Biochemist: The target is a cupin domain-containing protein from Pseudomonadota, and the binder is a nanobody.

Target sequence: MRVLIQAVVLMALSTYAYAADTKIERMSHKVMESFSSDKLNWQDEPILPKGAKSVLLIGDPSKPGVFIVRLKFPANYQIPAHTHPYTEVITVLKGKLGNGMGQKLDASKGEILGAGDSFVLPDQHSHYVWTTDEETIV

Starting nanobody: QVQLVESGGGLVQSGDSLRLSCTASGRDFSDFAMGWYRQAPGKRRELVADIGRYLWINYADSVKGRFTISRDNTKDTVYLQMNSLKPEDTAVYYCNAKDQQTGEDYWGKGTQVTVSS

A model of the two together, with the target as the first chain:
Amino acid sequence: MRVLIQAVVLMALSTYAYAADTKIERMSHKVMESFSSDKLNWQDEPILPKGAKSVLLIGDPSKPGVFIVRLKFPANYQIPAHTHPYTEVITVLKGKLGNGMGQKLDASKGEILGAGDSFVLPDQHSHYVWTTDEETIV
Amino acid sequence: QVQLVESGGGLVQSGDSLRLSCTASGRDFSDFAMGWYRQAPGKRRELVADIGRYLWINYADSVKGRFTISRDNTKDTVYLQMNSLKPEDTAVYYCNAKDQQTGEDYWGKGTQVTVSS
């Protein structure tokens, strides 16, 4: 499967940004919100290999617009090549995350990023991810 | 309980296209990862494609570039667009719904796809 976009409190998404004549619409929010990492309601992800946890922070993936998911992966974990129909921004919060582009996972290729670093992954392009020797949160 | 009803199977020629549909009822469709599996005579059921609640998509190697999975949560429906069909794609195709909290699988009764050369 794939690593999802890191916590972004505010992002504007507009159908005009995806059509040639676009006006960016900004997501509004009502009040400040915060998410304590030790109070997240982690859930299993059955579409991913066993061990991954996720929590949806904002948005609704079934609709156009921004959504933000936090993911937790065990050490020595791999997600085989997969796609998604949107641009994905991943920021590593803890641990290390490898990412490679292509149809077949090869952990000797790609890049490994650590806490504070980000990937931007294009839509419809196949990629794979892995973790190394520690639990990783993105 | 979740009920899954497949449609769209049939007999076609090599190179043709078919579109399978599977409509779910009984529970909130957004609670499920949806998938298509297939089983040819004498073979094990194998994953063809699946799509999660975050629209993460996996394909079997044998169908990449030819098949496209999608879901429409407003119609409680998952689709499999099958292009450039080959005789090797002949199988019963099953809709699957996997509960994203429990991991429990629910299955449709299947729809036959037969591709003649």

How does this design sit, numbering each chain sequentially?

Structural biologist: The structures and binding outcomes here are all computed, with nothing measured. The nanobody relies mostly on CDR2. Its Tyr54 lies against target Glu45, Leu56, Pro61, Phe67 and Val69, its Leu55 against Pro85 and Tyr86, and its Trp56 against Leu48 and Leu71. Binder Arg53 forms a salt bridge with target Glu45, while CDR3 rests on target Pro46.

Biochemist: How does Gly52Asn/Asn58Phe, in CDR2, fare against the start?

Structural biologist: It is predicted to fare far better, and becomes the running best. Both original residues only graze the target. Now Asn52 meets target Ile47, and Phe58 nestles among Ile47, Leu48, Ile79, Pro80 and His82. That largely nonpolar patch plausibly suits a ring, though neither mutation is tested alone.

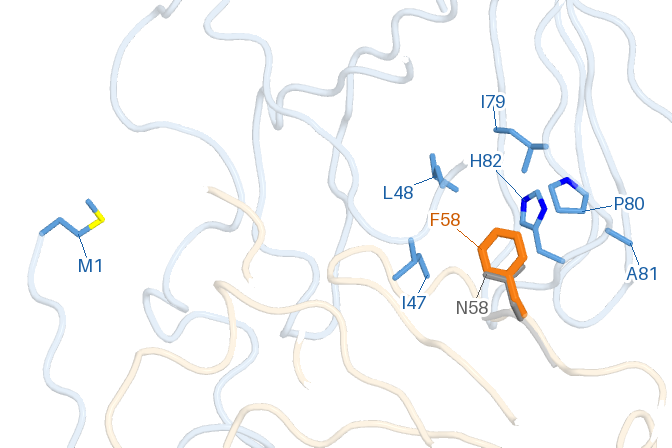
Asn58Phe, with the old side chain gray, the new one orange, and target residues including Ile47, Leu48 and Ile79 blue. Dashes in these pictures mark polar contacts in a single prediction; only those that persist from model to model count as bonds in the text.

Biochemist: Where does Phe58Asn/Gln100Tyr land relative to the running best?

Structural biologist: Far below it, by prediction. In CDR3, Tyr100 hydrogen-bonds to target Glu45, whereas glutamine bonds to the Asp44 backbone. Asn58, however, leaves the nonpolar patch almost untouched, which probably outweighs anything tyrosine adds.

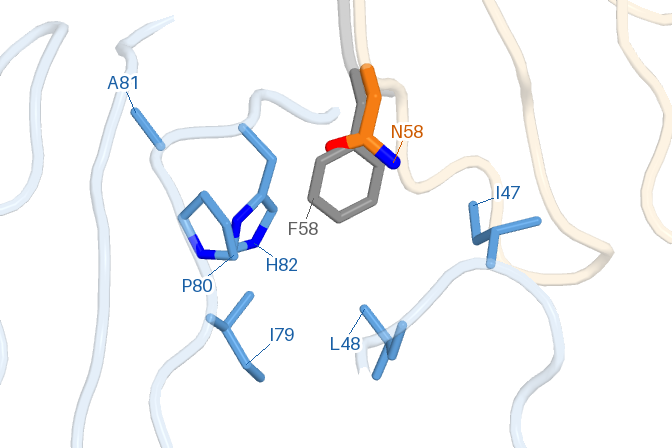
Phe58Asn beside target Ile47, Leu48, Ile79 and His82.

Biochemist: Which way does binding move with Tyr54Lys/Lys98Ala?

Structural biologist: Predicted binding drops steeply, and the variant cannot be placed reliably, so its contacts are unknown. Lysine would bring charge among target Leu56, Phe67 and Val69, while alanine shortens a CDR3 side chain resting on target Pro46.

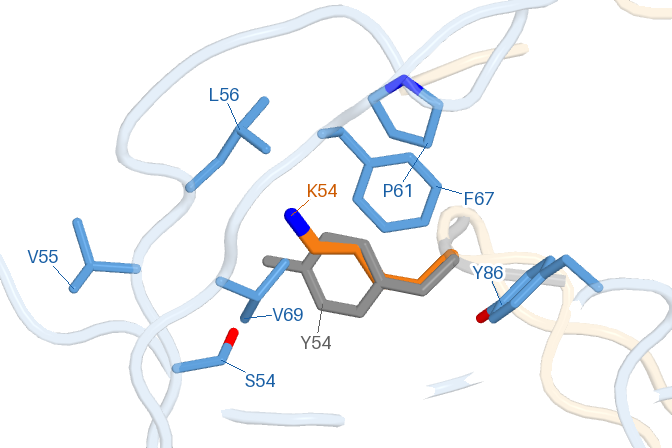
Tyr54Lys laid onto the earlier pose, near target Leu56, Phe67 and Val69.

Biochemist: How does Asn52Lys/Phe58Asn fare?

Structural biologist: Far worse in the prediction, with no dependable binding position. The binder again gives up the Phe58 ring, and a long, charged lysine may fit poorly where Asn52 meets target Ile47.

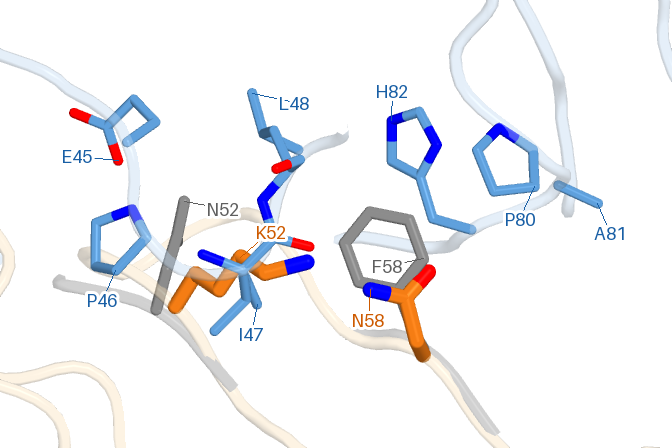
Asn52Lys/Phe58Asn overlaid on the earlier pose, with target Ile47, Leu48 and His82.

Biochemist: Where does Ala33Leu/Ile57Leu land?

Structural biologist: It is computed to land far below the running best. Leu33, in CDR1, only brushes target Ile47, while Leu57 keeps the backbone hydrogen bond to target Thr83 and adds packing there. The nanobody shifts, gaining some contacts but parting its Asp50 from target Ile47 and its Tyr54 from target Ser54. These exchanges don't clearly explain so large a drop.

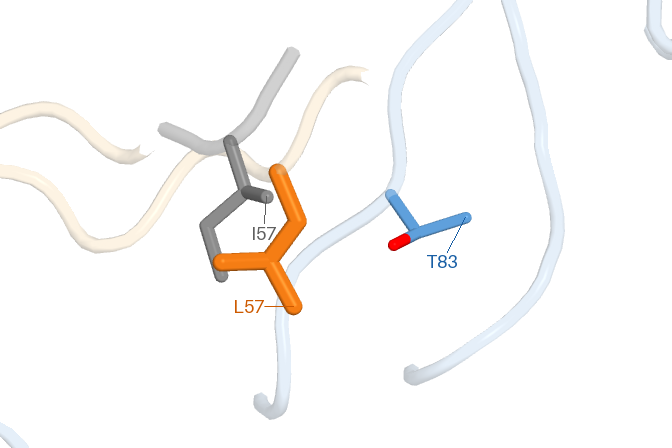
Ile57Leu next to target Thr83.

Biochemist: In which direction does Arg53Thr/Leu55Val/Ile57Leu take binding?

Structural biologist: Sharply downward, as modelled, leaving no trustworthy structure. Threonine cannot reproduce Arg53's salt bridge to target Glu45 and may not reach Gln43. Valine may likewise fall short of target Pro85 and Tyr86.

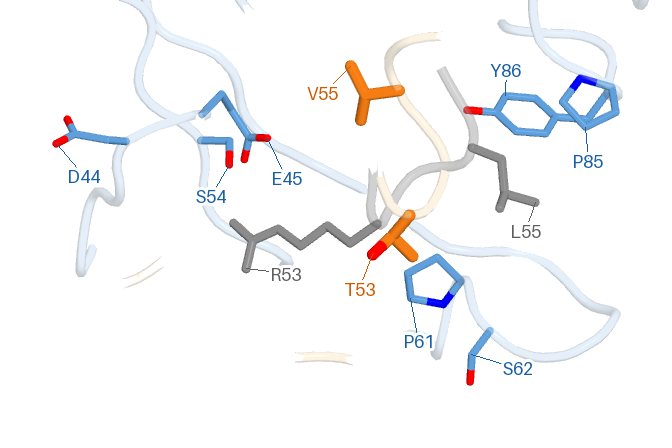
Arg53Thr and Leu55Val on the earlier pose, with target Glu45, Pro85 and Tyr86.

Biochemist: How does Tyr54His/Leu55Val compare with the running best?

Structural biologist: It is expected to fare far worse, and its placement is uncertain. Histidine is smaller and more polar than tyrosine, so it may cover target Phe67 and Val69 poorly, while valine trims the neighbouring side chain.

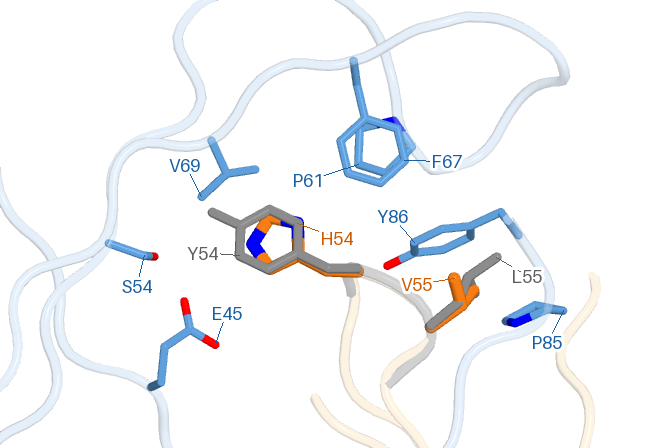
Tyr54His/Leu55Val superimposed on the earlier pose, near target Phe67, Val69 and Pro85.

Biochemist: Where does Leu55Asp/Trp56Leu come out?

Structural biologist: Far below, by prediction, with no settled arrangement. Binder Trp56 ordinarily touches target Leu48, Leu71, His82 and His84 and hydrogen-bonds to Tyr86. Leucine lacks both its breadth and its ring NH, and aspartate would put charge against target Pro85.

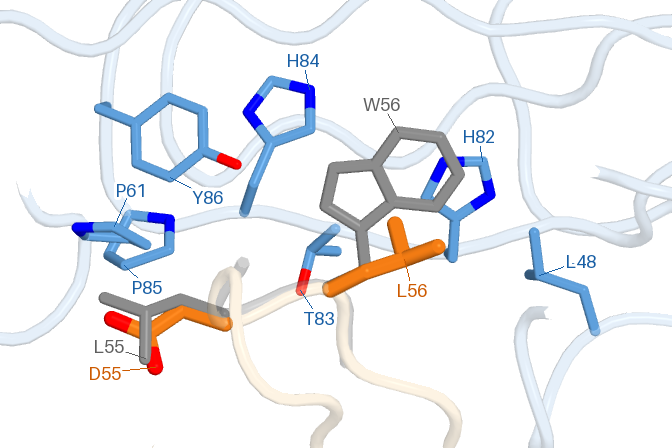
Leu55Asp/Trp56Leu on the earlier pose, beside target Leu48, Pro85 and Tyr86.

Biochemist: Which way does binding go with Tyr54Arg/Phe58Trp?

Structural biologist: Modelled binding deteriorates greatly, and the new contacts cannot be assigned. Arginine would carry charge into the mostly hydrophobic pocket around target Phe67, and tryptophan may be too bulky for the space the binder's Phe58 occupies.

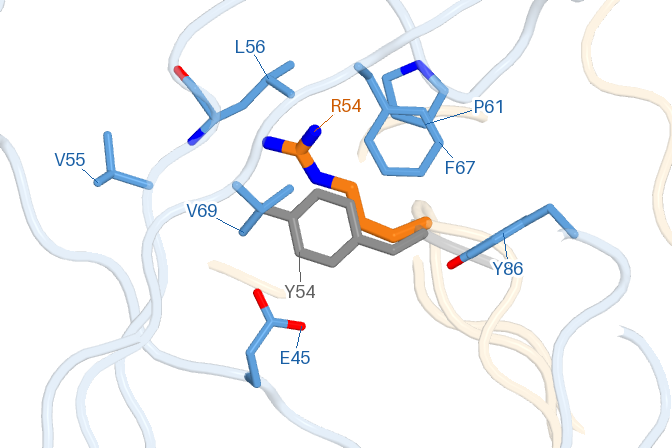
Tyr54Arg laid onto the earlier pose, among target Glu45, Pro61 and Phe67.

Biochemist: How does Asn52Leu/Trp56Val fare?

Structural biologist: Far worse, as computed, without a convincing fit. Leucine might still meet target Ile47, but valine is probably too small to span the surface from target Leu48 to His84 as tryptophan does.

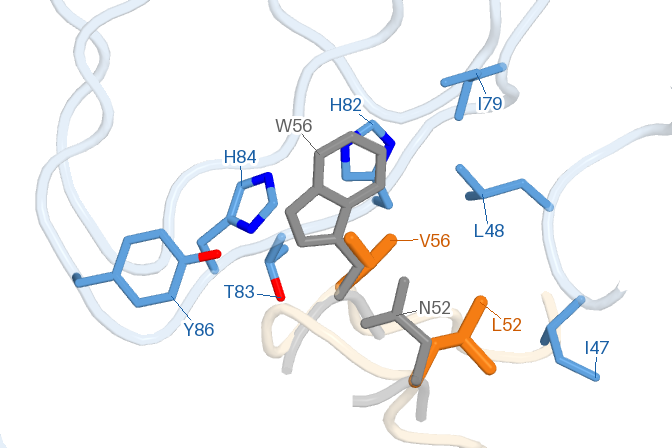
Asn52Leu/Trp56Val with target Ile47, Leu48, His84 and Tyr86.

Biochemist: Where does Asp50Ile/Asn52Leu/Trp56Tyr land?

Structural biologist: Its predicted place is far below the running best, and its orientation is unresolved. Both polar binder residues against target Ile47 turn hydrophobic, and position 56 gets a smaller ring. Any of these could be responsible.

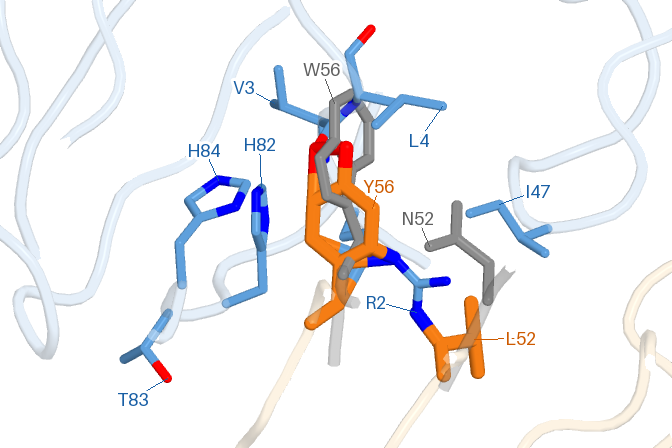
Asn52Leu and Trp56Tyr with target Ile47, His82 and His84.

Biochemist: What direction does binding take with Tyr54Phe/Gln100Tyr?

Structural biologist: Upward: predicted binding improves, and both mutations carry forward. Phe54 loses target Leu56 and the hydrogen bond to Ser54, but stays against Glu45, Pro61, Phe67 and Val69, suggesting the hydroxyl is dispensable. Tyr100 retains target Pro46 and trades the Asp44 bond for packing and a hydrogen bond with Glu45. Binder Lys98 also gains target Ile47.

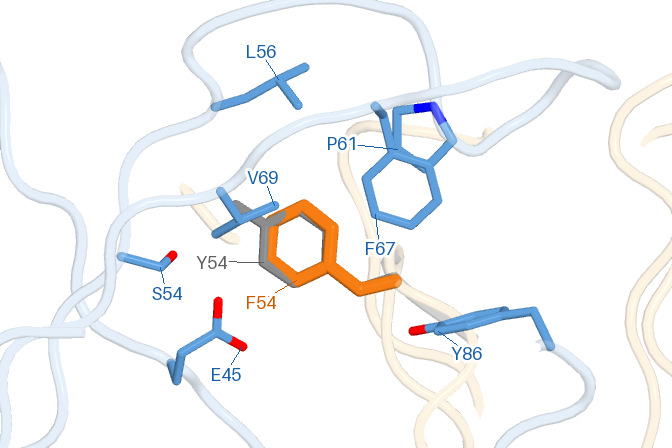
Tyr54Phe among target Ser54, Pro61, Phe67 and Val69.

Biochemist: How does Arg53Thr/Phe54Trp/Leu55Trp fare against this new running best?

Structural biologist: It is predicted to fare far worse. Trp54 extends to target Leu48 and Leu71, and Trp55 stays on Pro85, but Thr53 loses arginine's hydrogen bond to target Gln43. That loss, or strain from adjacent bulky rings, may outweigh the extra packing.

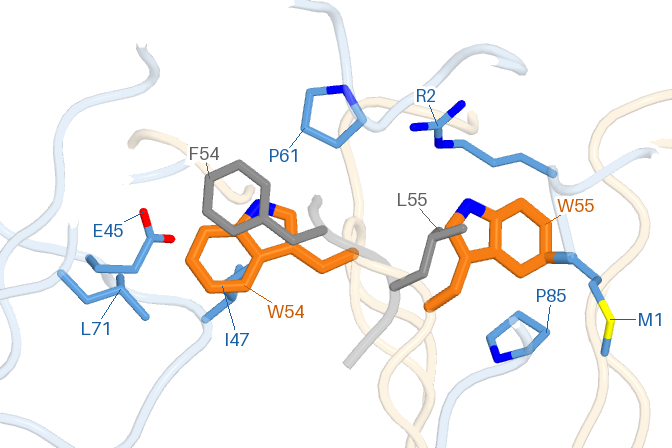
Phe54Trp and Leu55Trp near target Pro61, Leu71 and Pro85.

Biochemist: Where does Phe54Leu/Phe58Leu stand?

Structural biologist: Below the running best, as modelled. Leu54 keeps target Pro61 and Val69 but loses Glu45 and Phe67, and Leu58 no longer reaches target Leu48 or Ile79. Leucine preserves the hydrophobic character, but apparently fills these sites less fully than the rings.

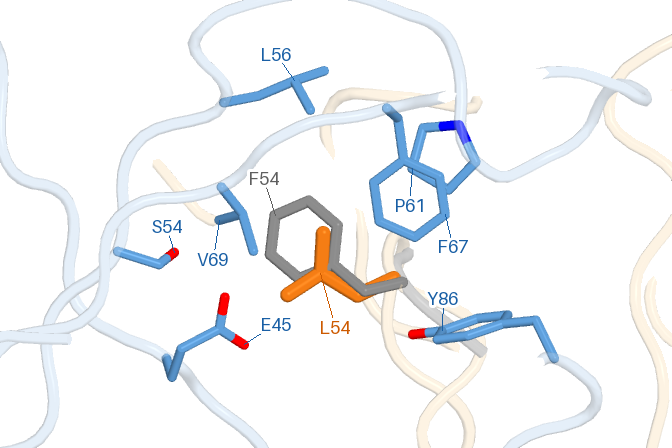
Phe54Leu beside target Glu45, Pro61, Phe67 and Val69.

Biochemist: Which way does Phe54Val/Leu55Lys/Lys98Tyr move binding?

Structural biologist: Far downward in the prediction, with no reliable geometry. Valine probably underfills the pocket at target Phe67, lysine brings charge to Pro85, and tyrosine puts a rigid ring where the binder's flexible Lys98 meets target Pro46 and Ile47.

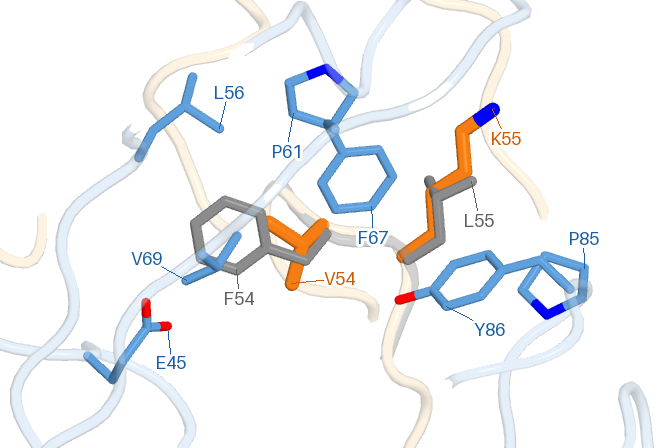
Phe54Val and Leu55Lys on the earlier pose, with target Phe67, Val69 and Pro85.

Biochemist: How does Ser30Leu/Ile57Gln/Gln101Tyr fare?

Structural biologist: Better, by prediction, and it becomes the running best. In CDR1, Leu30 reaches target Ile24, where serine has no steady contact. Gln57 keeps the backbone pairing with target Thr83 and adds a hydrogen bond to that polar residue. Gln101 only skims target Gln43, whereas Tyr101 hydrogen-bonds to it and lies against Lys23. The benefit may be shared.

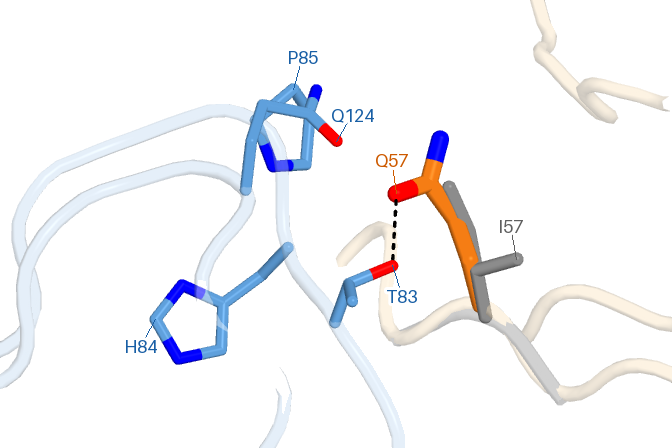
Ile57Gln with target Thr83, His84, Pro85 and Gln124.

Biochemist: Where does Asn52Phe/Leu55Thr/Tyr100Leu land?

Structural biologist: Far below the running best, as computed, and it cannot be positioned with confidence. Binder Asn52 and Tyr100 both hydrogen-bond to target Glu45 in the running best, which neither replacement side chain can do. Threonine also offers less nonpolar surface to target Pro85 and Tyr86.

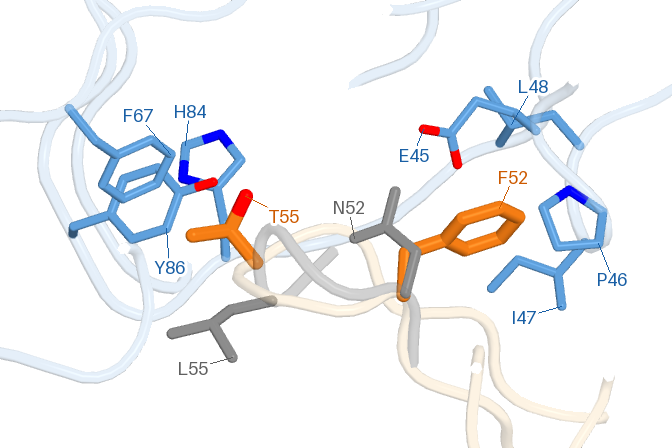
Asn52Phe and Leu55Thr overlaid on the earlier pose, near target Glu45, Ile47 and Tyr86.

Biochemist: Which design is best overall?

Structural biologist: The one carrying Ser30Leu/Gly52Asn/Tyr54Phe/Ile57Gln/Asn58Phe/Gln100Tyr/Gln101Tyr. It is predicted to bind far better than the start, with a confidently modelled interface.

Final nanobody: QVQLVESGGGLVQSGDSLRLSCTASGRDFLDFAMGWYRQAPGKRRELVADINRFLWQFYADSVKGRFTISRDNTKDTVYLQMNSLKPEDTAVYYCNAKDYYTGEDYWGKGTQVTVSS

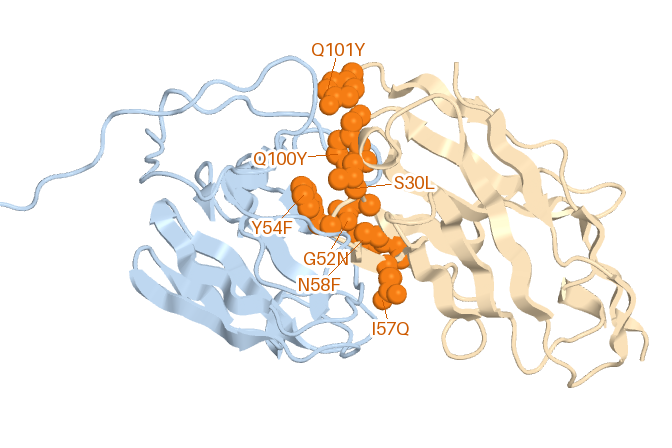
The whole final complex, with the target pale blue, the binder pale orange, and side chains that differ from the start as orange spheres.

Biochemist: What does this target want from a binder?

Structural biologist: The predictions favor a hydrophobic, largely aromatic CDR2 core. That means Phe54 against target Pro61, Phe67 and Val69, Leu55 on Pro85 and Tyr86, Trp56 by Leu48 and Leu71, and Phe58 in the patch around Ile47 and Ile79.

Around that core they favor hydrogen-bonding side chains: binder Asn52 and Tyr100 for target Glu45, binder Arg53 and Tyr101 for target Gln43, and binder Gln57 for target Thr83. Binder Leu30 adds a nonpolar contact with target Ile24.

Because the mutations come in groups, each individual preference is an inference. Still, the predictions argue against charge at binder positions 54 and 55, larger residues at 52, shortening Arg53, and exchanging the core rings for smaller side chains. Variants with tryptophan at 54 or 58 also do poorly, so the favored ring at both is phenylalanine's.